# Reshaping a nanobody against cytidine deaminase

A tyrosine, with its broad ring and polar tip, sits on a strand of this cytidine deaminase from a Nitrospirota bacterium, near an N-terminal helix and two short loops. The binder is a nanobody, numbered sequentially along its chain.

Target: MSELLVLIKAAQEALGFSQPRYSNFSVGVAVQTESGRVYKGSNFENPSLMMSLCAEKVAILKALSEVKEDIKKILILSQEDEYCYPCGSCRQFIYEFCPQAEIYLYSSKGIKKYTIEELLPHAFKR

Starting binder: DVQLQASGGGSVQAGGSLRLSCVASQNVFGYHFNGWYRQVPGSQRERVALIRFTGLSYAGSVEGRFTISRDNAKNSIYLQMNNLKPEDSAVYYCRAVVVEEYWGQGTQVTVSS

Backbone model:
Amino acid sequence: MSELLVLIKAAQEALGFSQPRYSNFSVGVAVQTESGRVYKGSNFENPSLMMSLCAEKVAILKALSEVKEDIKKILILSQEDEYCYPCGSCRQFIYEFCPQAEIYLYSSKGIKKYTIEELLPHAFKR
Amino acid sequence: DVQLQASGGGSVQAGGSLRLSCVASQNVFGYHFNGWYRQVPGSQRERVALIRFTGLSYAGSVEGRFTISRDNAKNSIYLQMNNLKPEDSAVYYCRAVVVEEYWGQGTQVTVSS
């Protein structure tokens, strides 16, 4: 409960650093490692090559570039009142690097919780 | 445990004003989504005014007449309602979303023509 409050606040702070120059759609993400460390990311848009960076990738890469710990929680919010689901590229990224993470979406309607298998079911081998 | 206490409702003639207050037992209004909703019997609760970390939001039917505000020192939000109309009659609820959703008990507003 208190861990989710810390993540919400961190993601909200990250939202303020977003550079959504072309879409005008700001996203903030916070990730938490096994030891409780929190890393923040926001989206950054590139005009020339469409090589924009998703907030999820920024937060995850910052954590994985600093510590050798699993990421346990990922919290995503946006400037809108609706839930901001990770895009397909970010779902595949989470699948590769954070497959055990709990994924939280936050909006004016509260918290939704997912696993990456729920968000990317075609990766399920049956 | 978080408690929200709504007050300030009452009866007023059309064109009048009321100010609603919502006091929280903890500091919950400084964080995330909070605001006011209203409900007439037989309908779903509808959004009236929200305070978000990105700004204020109003339902079209109340824009220009209602003003939401916050006083973090008093753990309170307010709804100033001017130029009231009979269609504004409803039970008004305050709401806060932190991790979980919290609602006040409601305060009745009755506007007579």
């Amino acid at each position: 409960m208190s861990e989710l409050l810390v993540l919400i606040k961190a993601a909200q702070e990250a939202l303020g650093f977003s550079q959504p120059r072309y879409s005008n759609f700001s996203v903030g993400v916070a990730v938490q490692t096994e030891s409780g460390r929190v890393y923040k990311g926001s989206n950054f848009e590139n005009p020339s090559l469409m090589m924009s960076l998703c907030a999820e990738k920024v937060a995850i890469l910052k954590a994985l570039s600093e510590v050798k710990e699993d990421i346990k929680k990922i919290l995503i919010l946006s400037q809108e009142d609706e839930y901001c689901y990770p895009c397909g590229s970010c779902r595949q990224f989470i699948y590769e690097f954070c497959p055990q993470a709990e994924i939280y979406l936050y909006s004016s309607k509260g918290i939704k919780k997912y696993t990456i298998e729920e968000l990317l079911p075609h990766a399920f081998k049956r | 445990d978080v408690q929200l206490q709504a007050s300030g409702g009452g009866s007023v003639q059309a064109g009048g004003s009321l100010r609603l207050s919502c006091v929280a037992s903890q500091n919950v209004f400084g964080y995330h989504f909070n605001g006011w909703y209203r409900q007439v019997p037989g309908s779903q609760r509808e959004r009236v005014a929200l305070i978000r970390f990105t700004g204020l939001s109003y339902a079209g039917s109340v824009e220009g007449r209602f003003t939401i505000s916050r006083d973090n020192a008093k753990n309170s939000i307010y709804l100033q309602m001017n130029n009231l109309k009979p269609e504004d009659s409803a039970v008004y609820y305050c709401r806060a979303v932190v991790v979980e959703e919290y609602w006040g008990q409601g305060t009745q507003v009755t506007v007579s023509s």

All structures, and the effect of every change, are inferred by computation rather than measured. Each candidate is made from, and compared with, the best design so far.

## Leu56Asn

Q: The starting binder has no reliable placement, so its CDR2 residue Leu56 has no known partners. Does Leu56Asn strengthen the predicted hold on the target?

A: Yes, and it is carried forward. The binder now settles into place, but Asn56 makes no lasting contact, so the contacts do not explain the gain.

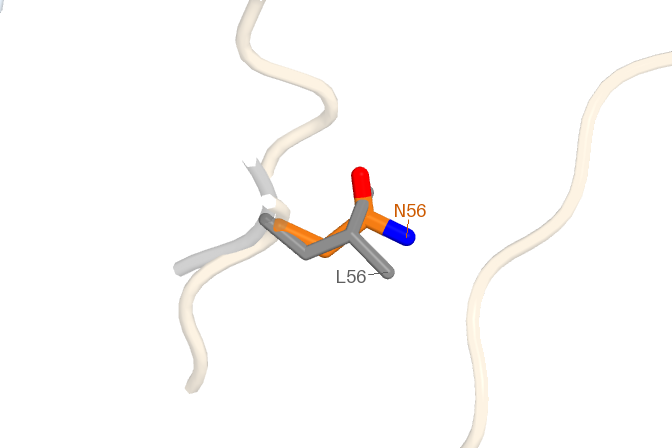
Leu56Asn, with the old binder overlaid on the new pose and no target residue near enough to draw; close-ups show old side chains gray, new ones orange and target residues blue. The close-ups each come from a single predicted structure, whose polar contacts are dashed; some don't hold up in repeat predictions, and the text doesn't count them.

## His32Ser + Phe33Ser + Arg95Ala

Q: In CDR1, His32 contacts the target's Gln12, Leu15, Leu77 and Gln79, while Phe33 lies against Leu77 and Tyr106 through Ser108. CDR3's Arg95 hydrogen-bonds to the Ser108 backbone. Could these changes boost predicted binding?

A: No, it falls sharply, and the placement becomes uncertain. Shrinking three large side chains probably removes too much packing and hydrogen bonding.

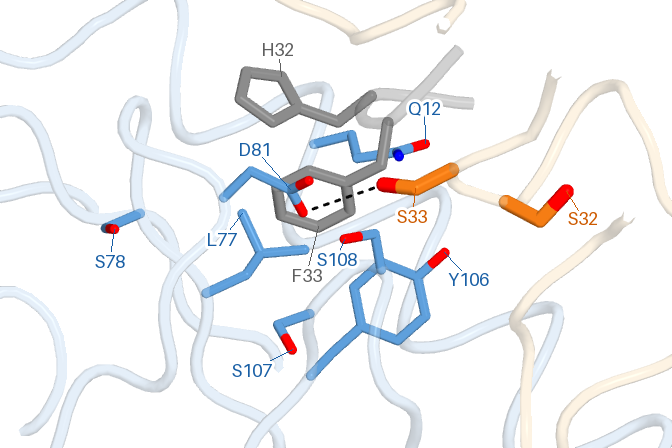
Phe33Ser and His32Ser with target Gln12, Leu77 and Tyr106.

## Tyr31Phe + His32Ser + Val97Leu + Val98Leu

Q: Besides replacing His32, this candidate alters Tyr31, which rests on the target's Ile8 and Lys9, and two CDR3 valines whose backbones bond to Tyr106. Does it compromise predicted recognition?

A: No, recognition improves, and all four changes stay. Phe31 and Leu98 reach the target's Leu5, Leu97 adds packing against Tyr106 and Gly110, and the backbone bonds survive. Broader nonpolar contact plausibly helps. Ser32 touches little but is tolerated here, casting suspicion for the previous loss on Phe33Ser or Arg95Ala.

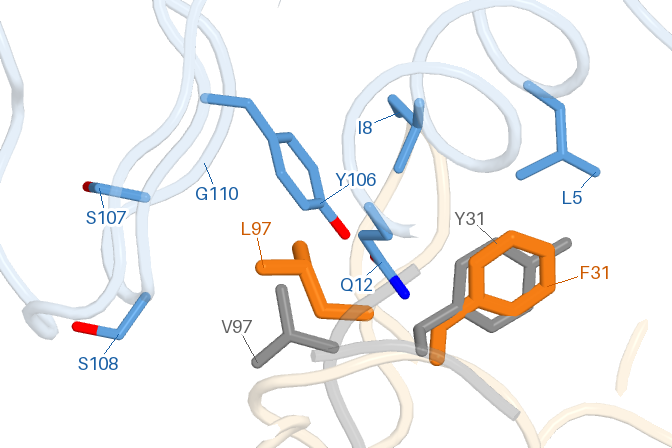
Tyr31Phe and Val97Leu with target Leu5, Ile8, Tyr106 and Gly110.

## Ser32Gln + Arg52Glu + Arg95Ser + Val99Phe

Q: Ser32 grazes the target's Gln12 and Tyr106, Arg52 forms a salt bridge with Asp81, Arg95 bonds to Ser108, and Val99 nestles against Leu4, Leu5 and Ile111. With these changes, would predicted binding remain the same?

A: No, it decreases greatly, leaving no dependable pose. Glu52 would face Asp81 with a like charge, one of several possible causes.

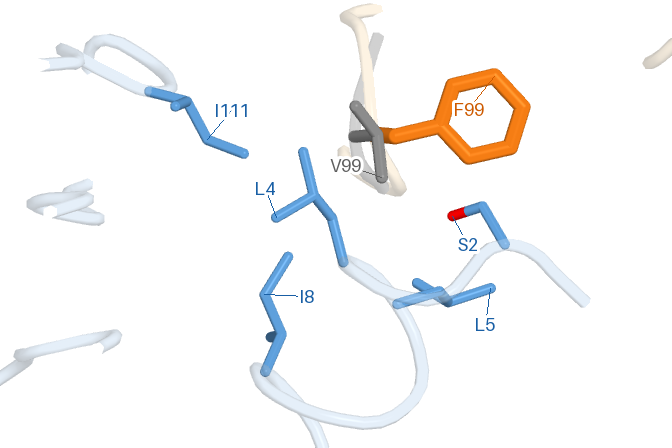
Val99Phe overlaid on the earlier pose, with target Leu4, Leu5 and Ile111.

## Ser57Arg + Arg95Phe + Leu97Arg

Q: Ser57 hydrogen-bonds to the target's Asp81 and Arg95 to Ser108, while Leu97 covers Tyr106, Ser108 and Gly110. Are these changes worth keeping for predicted binding?

A: No, it declines steeply, and the binder has no clear position. Phenylalanine cannot supply arginine's hydrogen bond, and a charge at 97 may suit that uncharged patch poorly.

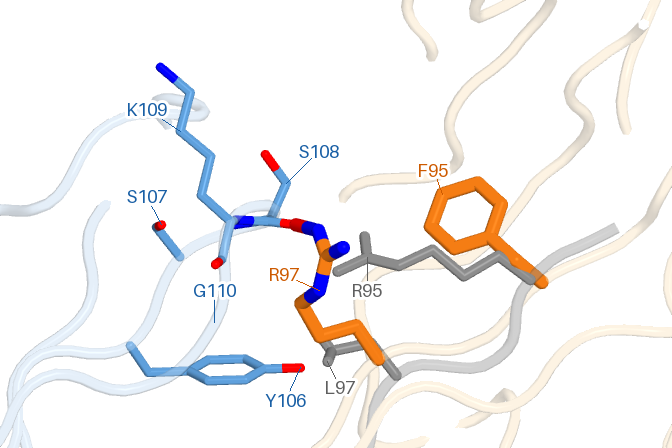
Leu97Arg and Arg95Phe with target Tyr106 through Gly110.

## Phe53Gly + Leu97Ile

Q: CDR2's Phe53 leans on Gln12 and Leu15 of the target helix, and Leu97 lies over Tyr106. Does predicted binding drop in this candidate?

A: Yes, heavily, with no trustworthy pose. Glycine removes the ring and may loosen the loop, while isoleucine branches closer to the backbone than leucine. Either could be responsible.

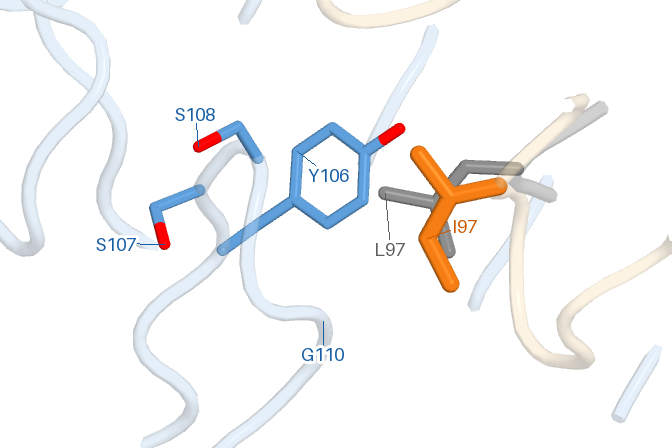
Leu97Ile with target Tyr106, Ser108 and Gly110.

## Phe53Thr + Ser57Thr

Q: Phe53 covers the target's Gln12 and Leu15, and Ser57 bonds to Asp81. Do two threonines strengthen the predicted hold?

A: Yes, and both are adopted. Thr53 only skims the helix, but Thr57 keeps the Asp81 bond and adds packing there. Binder Arg52 gains bonds to the backbones of Ser78 and Glu80, suggesting that CDR2 sits better against that loop.

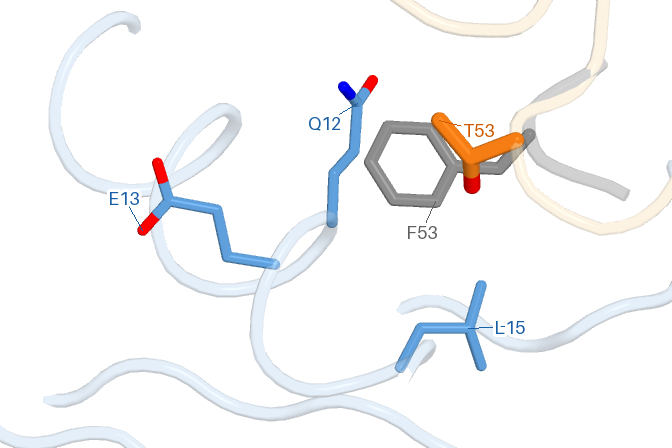
Phe53Thr with target Gln12, Glu13 and Leu15.

## Thr53Phe

Q: Thr53 has only glancing contact with the target's Gln12 and Leu15. Could restoring phenylalanine boost predicted binding?

A: No, it is reduced. The ring reaches Leu15 and Gly16, but Arg52 loses its new backbone bonds and Thr57 its bond to Asp81. In this setting, the larger residue seems to cost its neighbors their polar contacts.

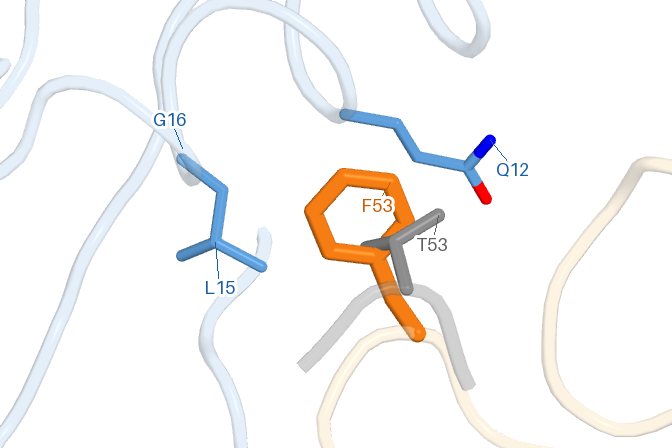
Thr53Phe with target Gln12, Leu15 and Gly16.

## Gly30Glu + Thr54Gly + Leu98Gly

Q: Gly30 brushes the target's Gln12, Thr54 meets Leu15 and Gln79, and Leu98 touches Leu5 while bonding to Tyr106. Do these changes compromise predicted recognition?

A: Yes, it suffers. Glu30 only grazes Lys9, both new glycines give up packing, and Thr57 loses Asp81. Gly98 retains the backbone bond to Tyr106, so lost side-chain contact is a likely cause.

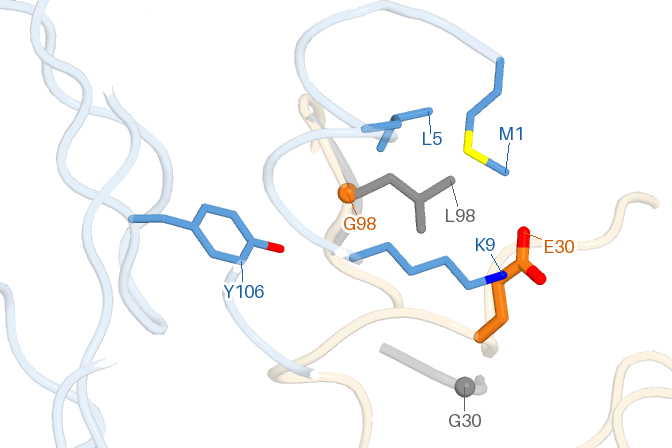
Leu98Gly and Gly30Glu with target Leu5, Lys9 and Tyr106.

## Phe29Ser + Thr53Phe + Tyr58Asp

Q: Phe29 and Tyr58 make no consistent contact, and Thr53 skims the target helix. With these three changes, would predicted binding remain the same?

A: No, it increases, and this becomes the best design so far. Phe53 covers Gln12 and Leu15, Gly30's backbone bonds to Lys9, and Ser32 hydrogen-bonds to Gln12. Ser29 stays clear of the target, and Asp58 brings a like charge near Asp81, so neither explains the gain directly. Since Thr53Phe alone was unfavorable, its effect probably depends on the surrounding loops.

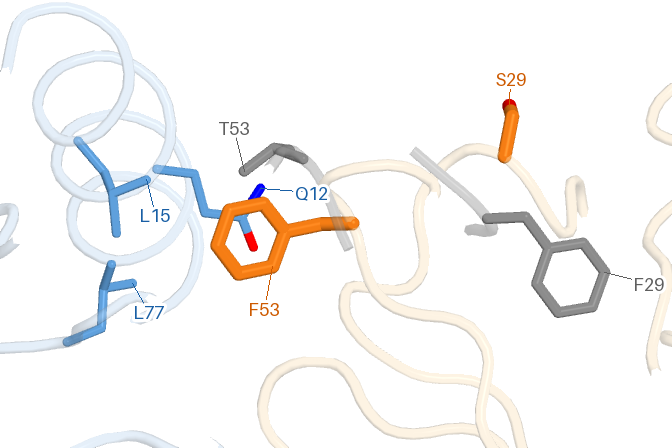
Thr53Phe and Phe29Ser with target Gln12, Leu15 and Leu77.

## Gly30Glu + Arg52Tyr + Phe53Arg + Thr54Asn

Q: Gly30 bonds to the target's Lys9, Arg52 pairs with Asp81, Phe53 covers Gln12 and Leu15, and Thr54 has no regular partner. Are these changes worth keeping for predicted binding?

A: No, it declines severely, and no convincing pose remains. Losing the salt bridge and putting a charge beside Leu15 are both plausible causes.

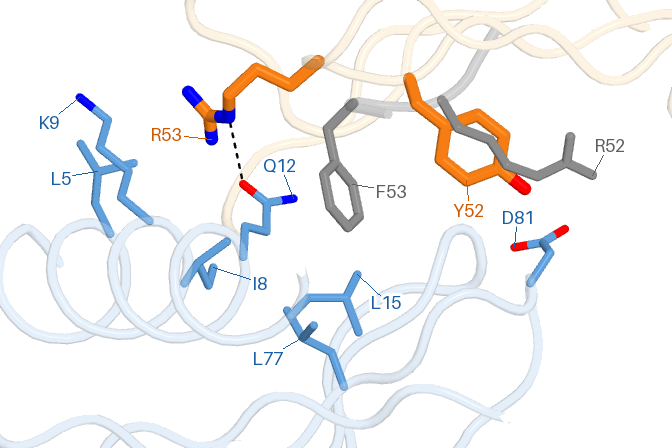
Phe53Arg and Arg52Tyr with target Gln12, Leu15 and Asp81.

## Leu98Ile

Q: Leu98 touches the target's Leu5 and bonds through its backbone to Tyr106. Does predicted binding drop with isoleucine?

A: No, it holds about steady, and leucine stays. Ile98 makes the same contacts, suggesting that either nonpolar shape fits.

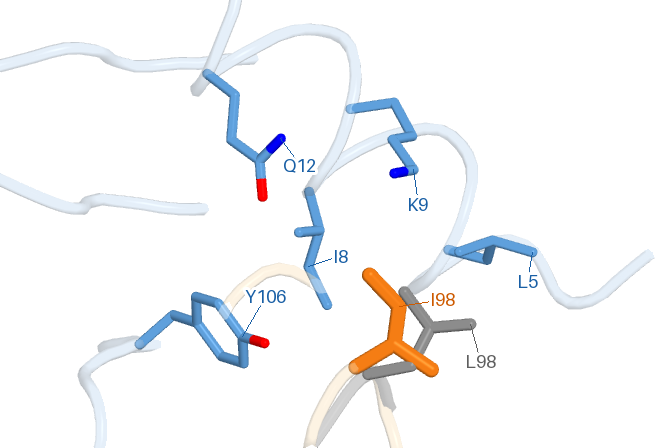
Leu98Ile with target Leu5, Ile8 and Tyr106.

## Phe33Val + Leu50Ile + Leu97Phe + Leu98Phe

Q: Phe33, Leu50 and Leu97 gather around the target's Ser108, with Phe33 and Leu97 also on Tyr106 and Leu98 on Leu5. Does this candidate strengthen the predicted hold?

A: No, it becomes much weaker, with no settled placement. All the replacements are nonpolar, so shape probably matters: valine may leave a gap, while two rings may crowd CDR3.

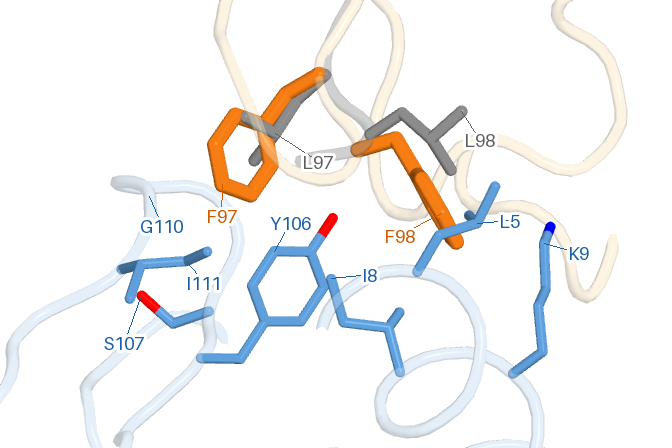
Leu97Phe and Leu98Phe overlaid on the earlier pose, with target Leu5, Tyr106 and Gly110.

## Gly30Glu + Phe33Tyr + Leu50Ile

Q: Gly30's backbone bonds to the target's Lys9, Phe33 spans Tyr106 through Ser108, and Leu50 touches Ser108. Could these changes boost predicted binding?

A: Yes, and all three are kept. Glu30 and Tyr33 preserve the earlier contacts, while Ile50 lightly touches Asp81 and Ser108. Binder Asp58 no longer sits close to Asp81, which may ease repulsion, but no single change can take the credit.

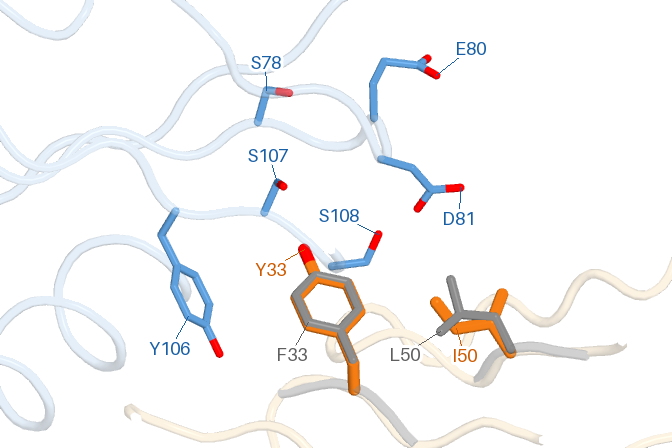
Phe33Tyr and Leu50Ile with target Asp81, Tyr106 and Ser108.

## Phe53Asp + Leu97His + Leu98Ile

Q: Phe53 rests on the target's Gln12 and Leu15, Leu97 on Tyr106, Ser108 and Gly110, and Leu98 on Leu5. Do these changes compromise predicted recognition?

A: Yes, badly, and the pose becomes unreliable. Leu98Ile was neutral earlier, so the polar replacements at 53 and 97 are likelier causes.

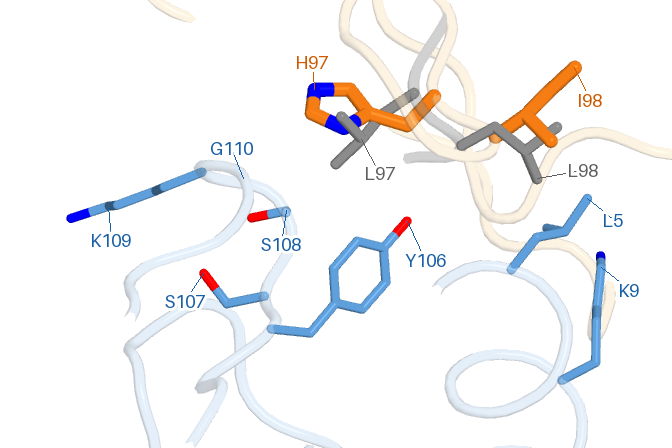
Leu97His and Leu98Ile overlaid on the earlier pose, with target Leu5, Tyr106 and Gly110.

## Ser32Thr + Thr54Ile

Q: Ser32 hydrogen-bonds to the target's Gln12 and Tyr106, and Thr54 grazes Leu15. With these changes, would predicted binding remain the same?

A: No, it decreases greatly. Thr32 keeps the Tyr106 bond and reaches Ile8 but loses the bond to Gln12, which Ile54 now presses against. That trade may be costly, though the contacts hardly explain so large a fall.

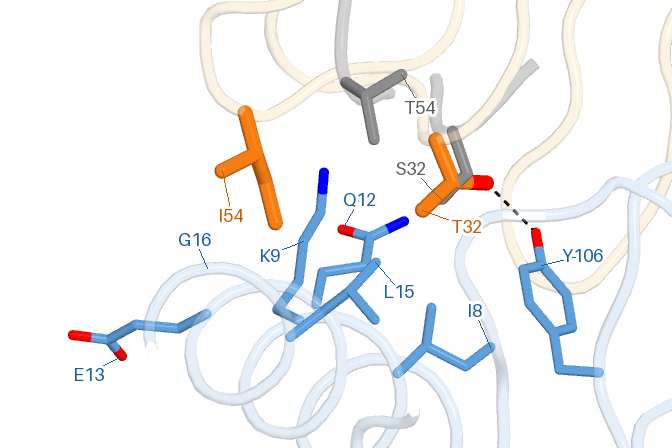
Ser32Thr and Thr54Ile with target Ile8, Gln12 and Tyr106.

## Val99Gln

Q: CDR3's Val99 sits against the target's Leu4 and Leu5. Is glutamine worth keeping for predicted binding?

A: No, it declines sharply. Gln99 hydrogen-bonds to Ser2 and still touches Leu4, but loses Leu5, and binder Asp58 again approaches Asp81. A polar amide appears a poor substitute beside these leucines.

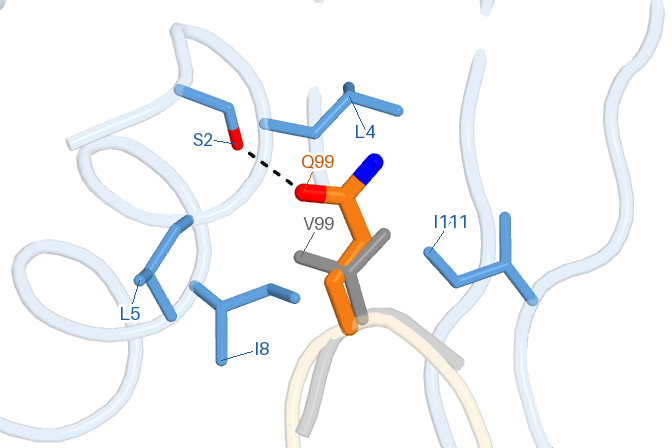
Val99Gln with target Ser2, Leu4 and Leu5.

## Ile50Val + Val99Tyr

Q: Ile50 brushes the target's Asp81 and Ser108, and Val99 contacts Leu4 and Leu5. Does predicted binding drop in this candidate?

A: Yes, by a wide margin. Val50 grazes only Asp81, and Tyr99 reaches Ser2, Leu4 and Ile111 but misses Leu5. As with glutamine, Asp58 nears Asp81, suggesting that a larger residue at 99 shifts the fit, although Val50 may contribute.

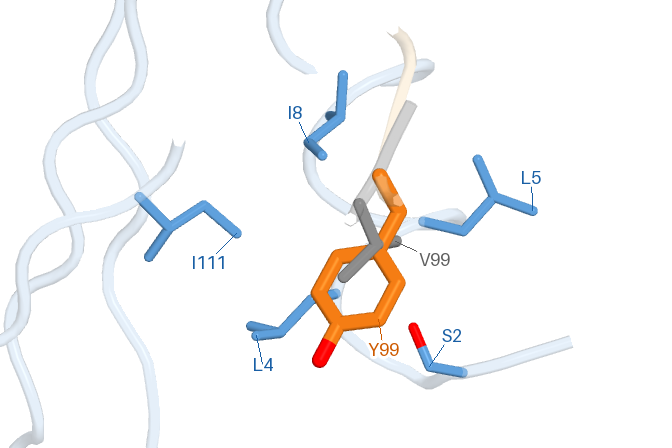
Val99Tyr with target Ser2, Leu4, Leu5 and Ile111.

## The resulting design

The best design overall is the Gly30Glu + Phe33Tyr + Leu50Ile candidate, which has a confidently modelled interface and far better predicted binding than the start.

Final binder: DVQLQASGGGSVQAGGSLRLSCVASQNVSEFSYNGWYRQVPGSQRERVAIIRFTGNTDAGSVEGRFTISRDNAKNSIYLQMNNLKPEDSAVYYCRALLVEEYWGQGTQVTVSS

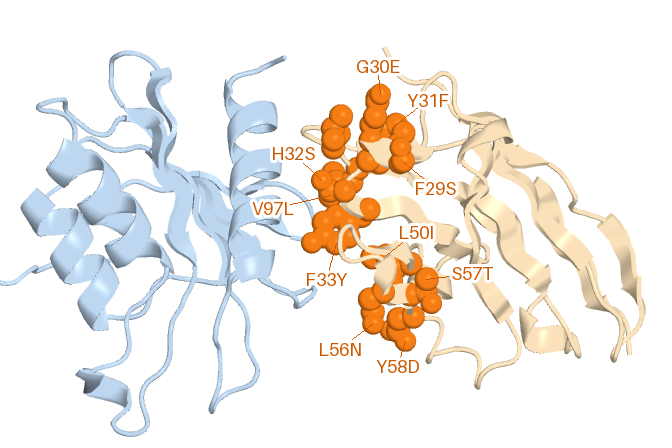
The final complex, with the target pale blue, the binder pale orange and side chains that differ from the start as orange spheres.

## What this target wants

The predictions favor a binder that surrounds the target's Tyr106 with a small hydrogen-bonding serine at 32, an aromatic ring at 33, leucine at 97 and a backbone bond from 98. Along the target helix, they favor leucine or isoleucine at 98 against Leu5, compact valine at 99 against Leu4 and Leu5, and a backbone bond from 30 to Lys9. Position 53, facing Gln12 and Leu15, suits phenylalanine or threonine depending on its neighbors.

Arginines supply the favored polar anchors: Arg52 and framework Arg47 pair with the target's Asp81, and Arg95 bonds to the Ser108 backbone.

The predictions disfavor replacing Arg52 or Arg95, shrinking 33, putting glycine or a charge at 53, exchanging Leu97, and enlarging 99. Most of these were tried only alongside other changes, so they are cautions rather than separately established effects.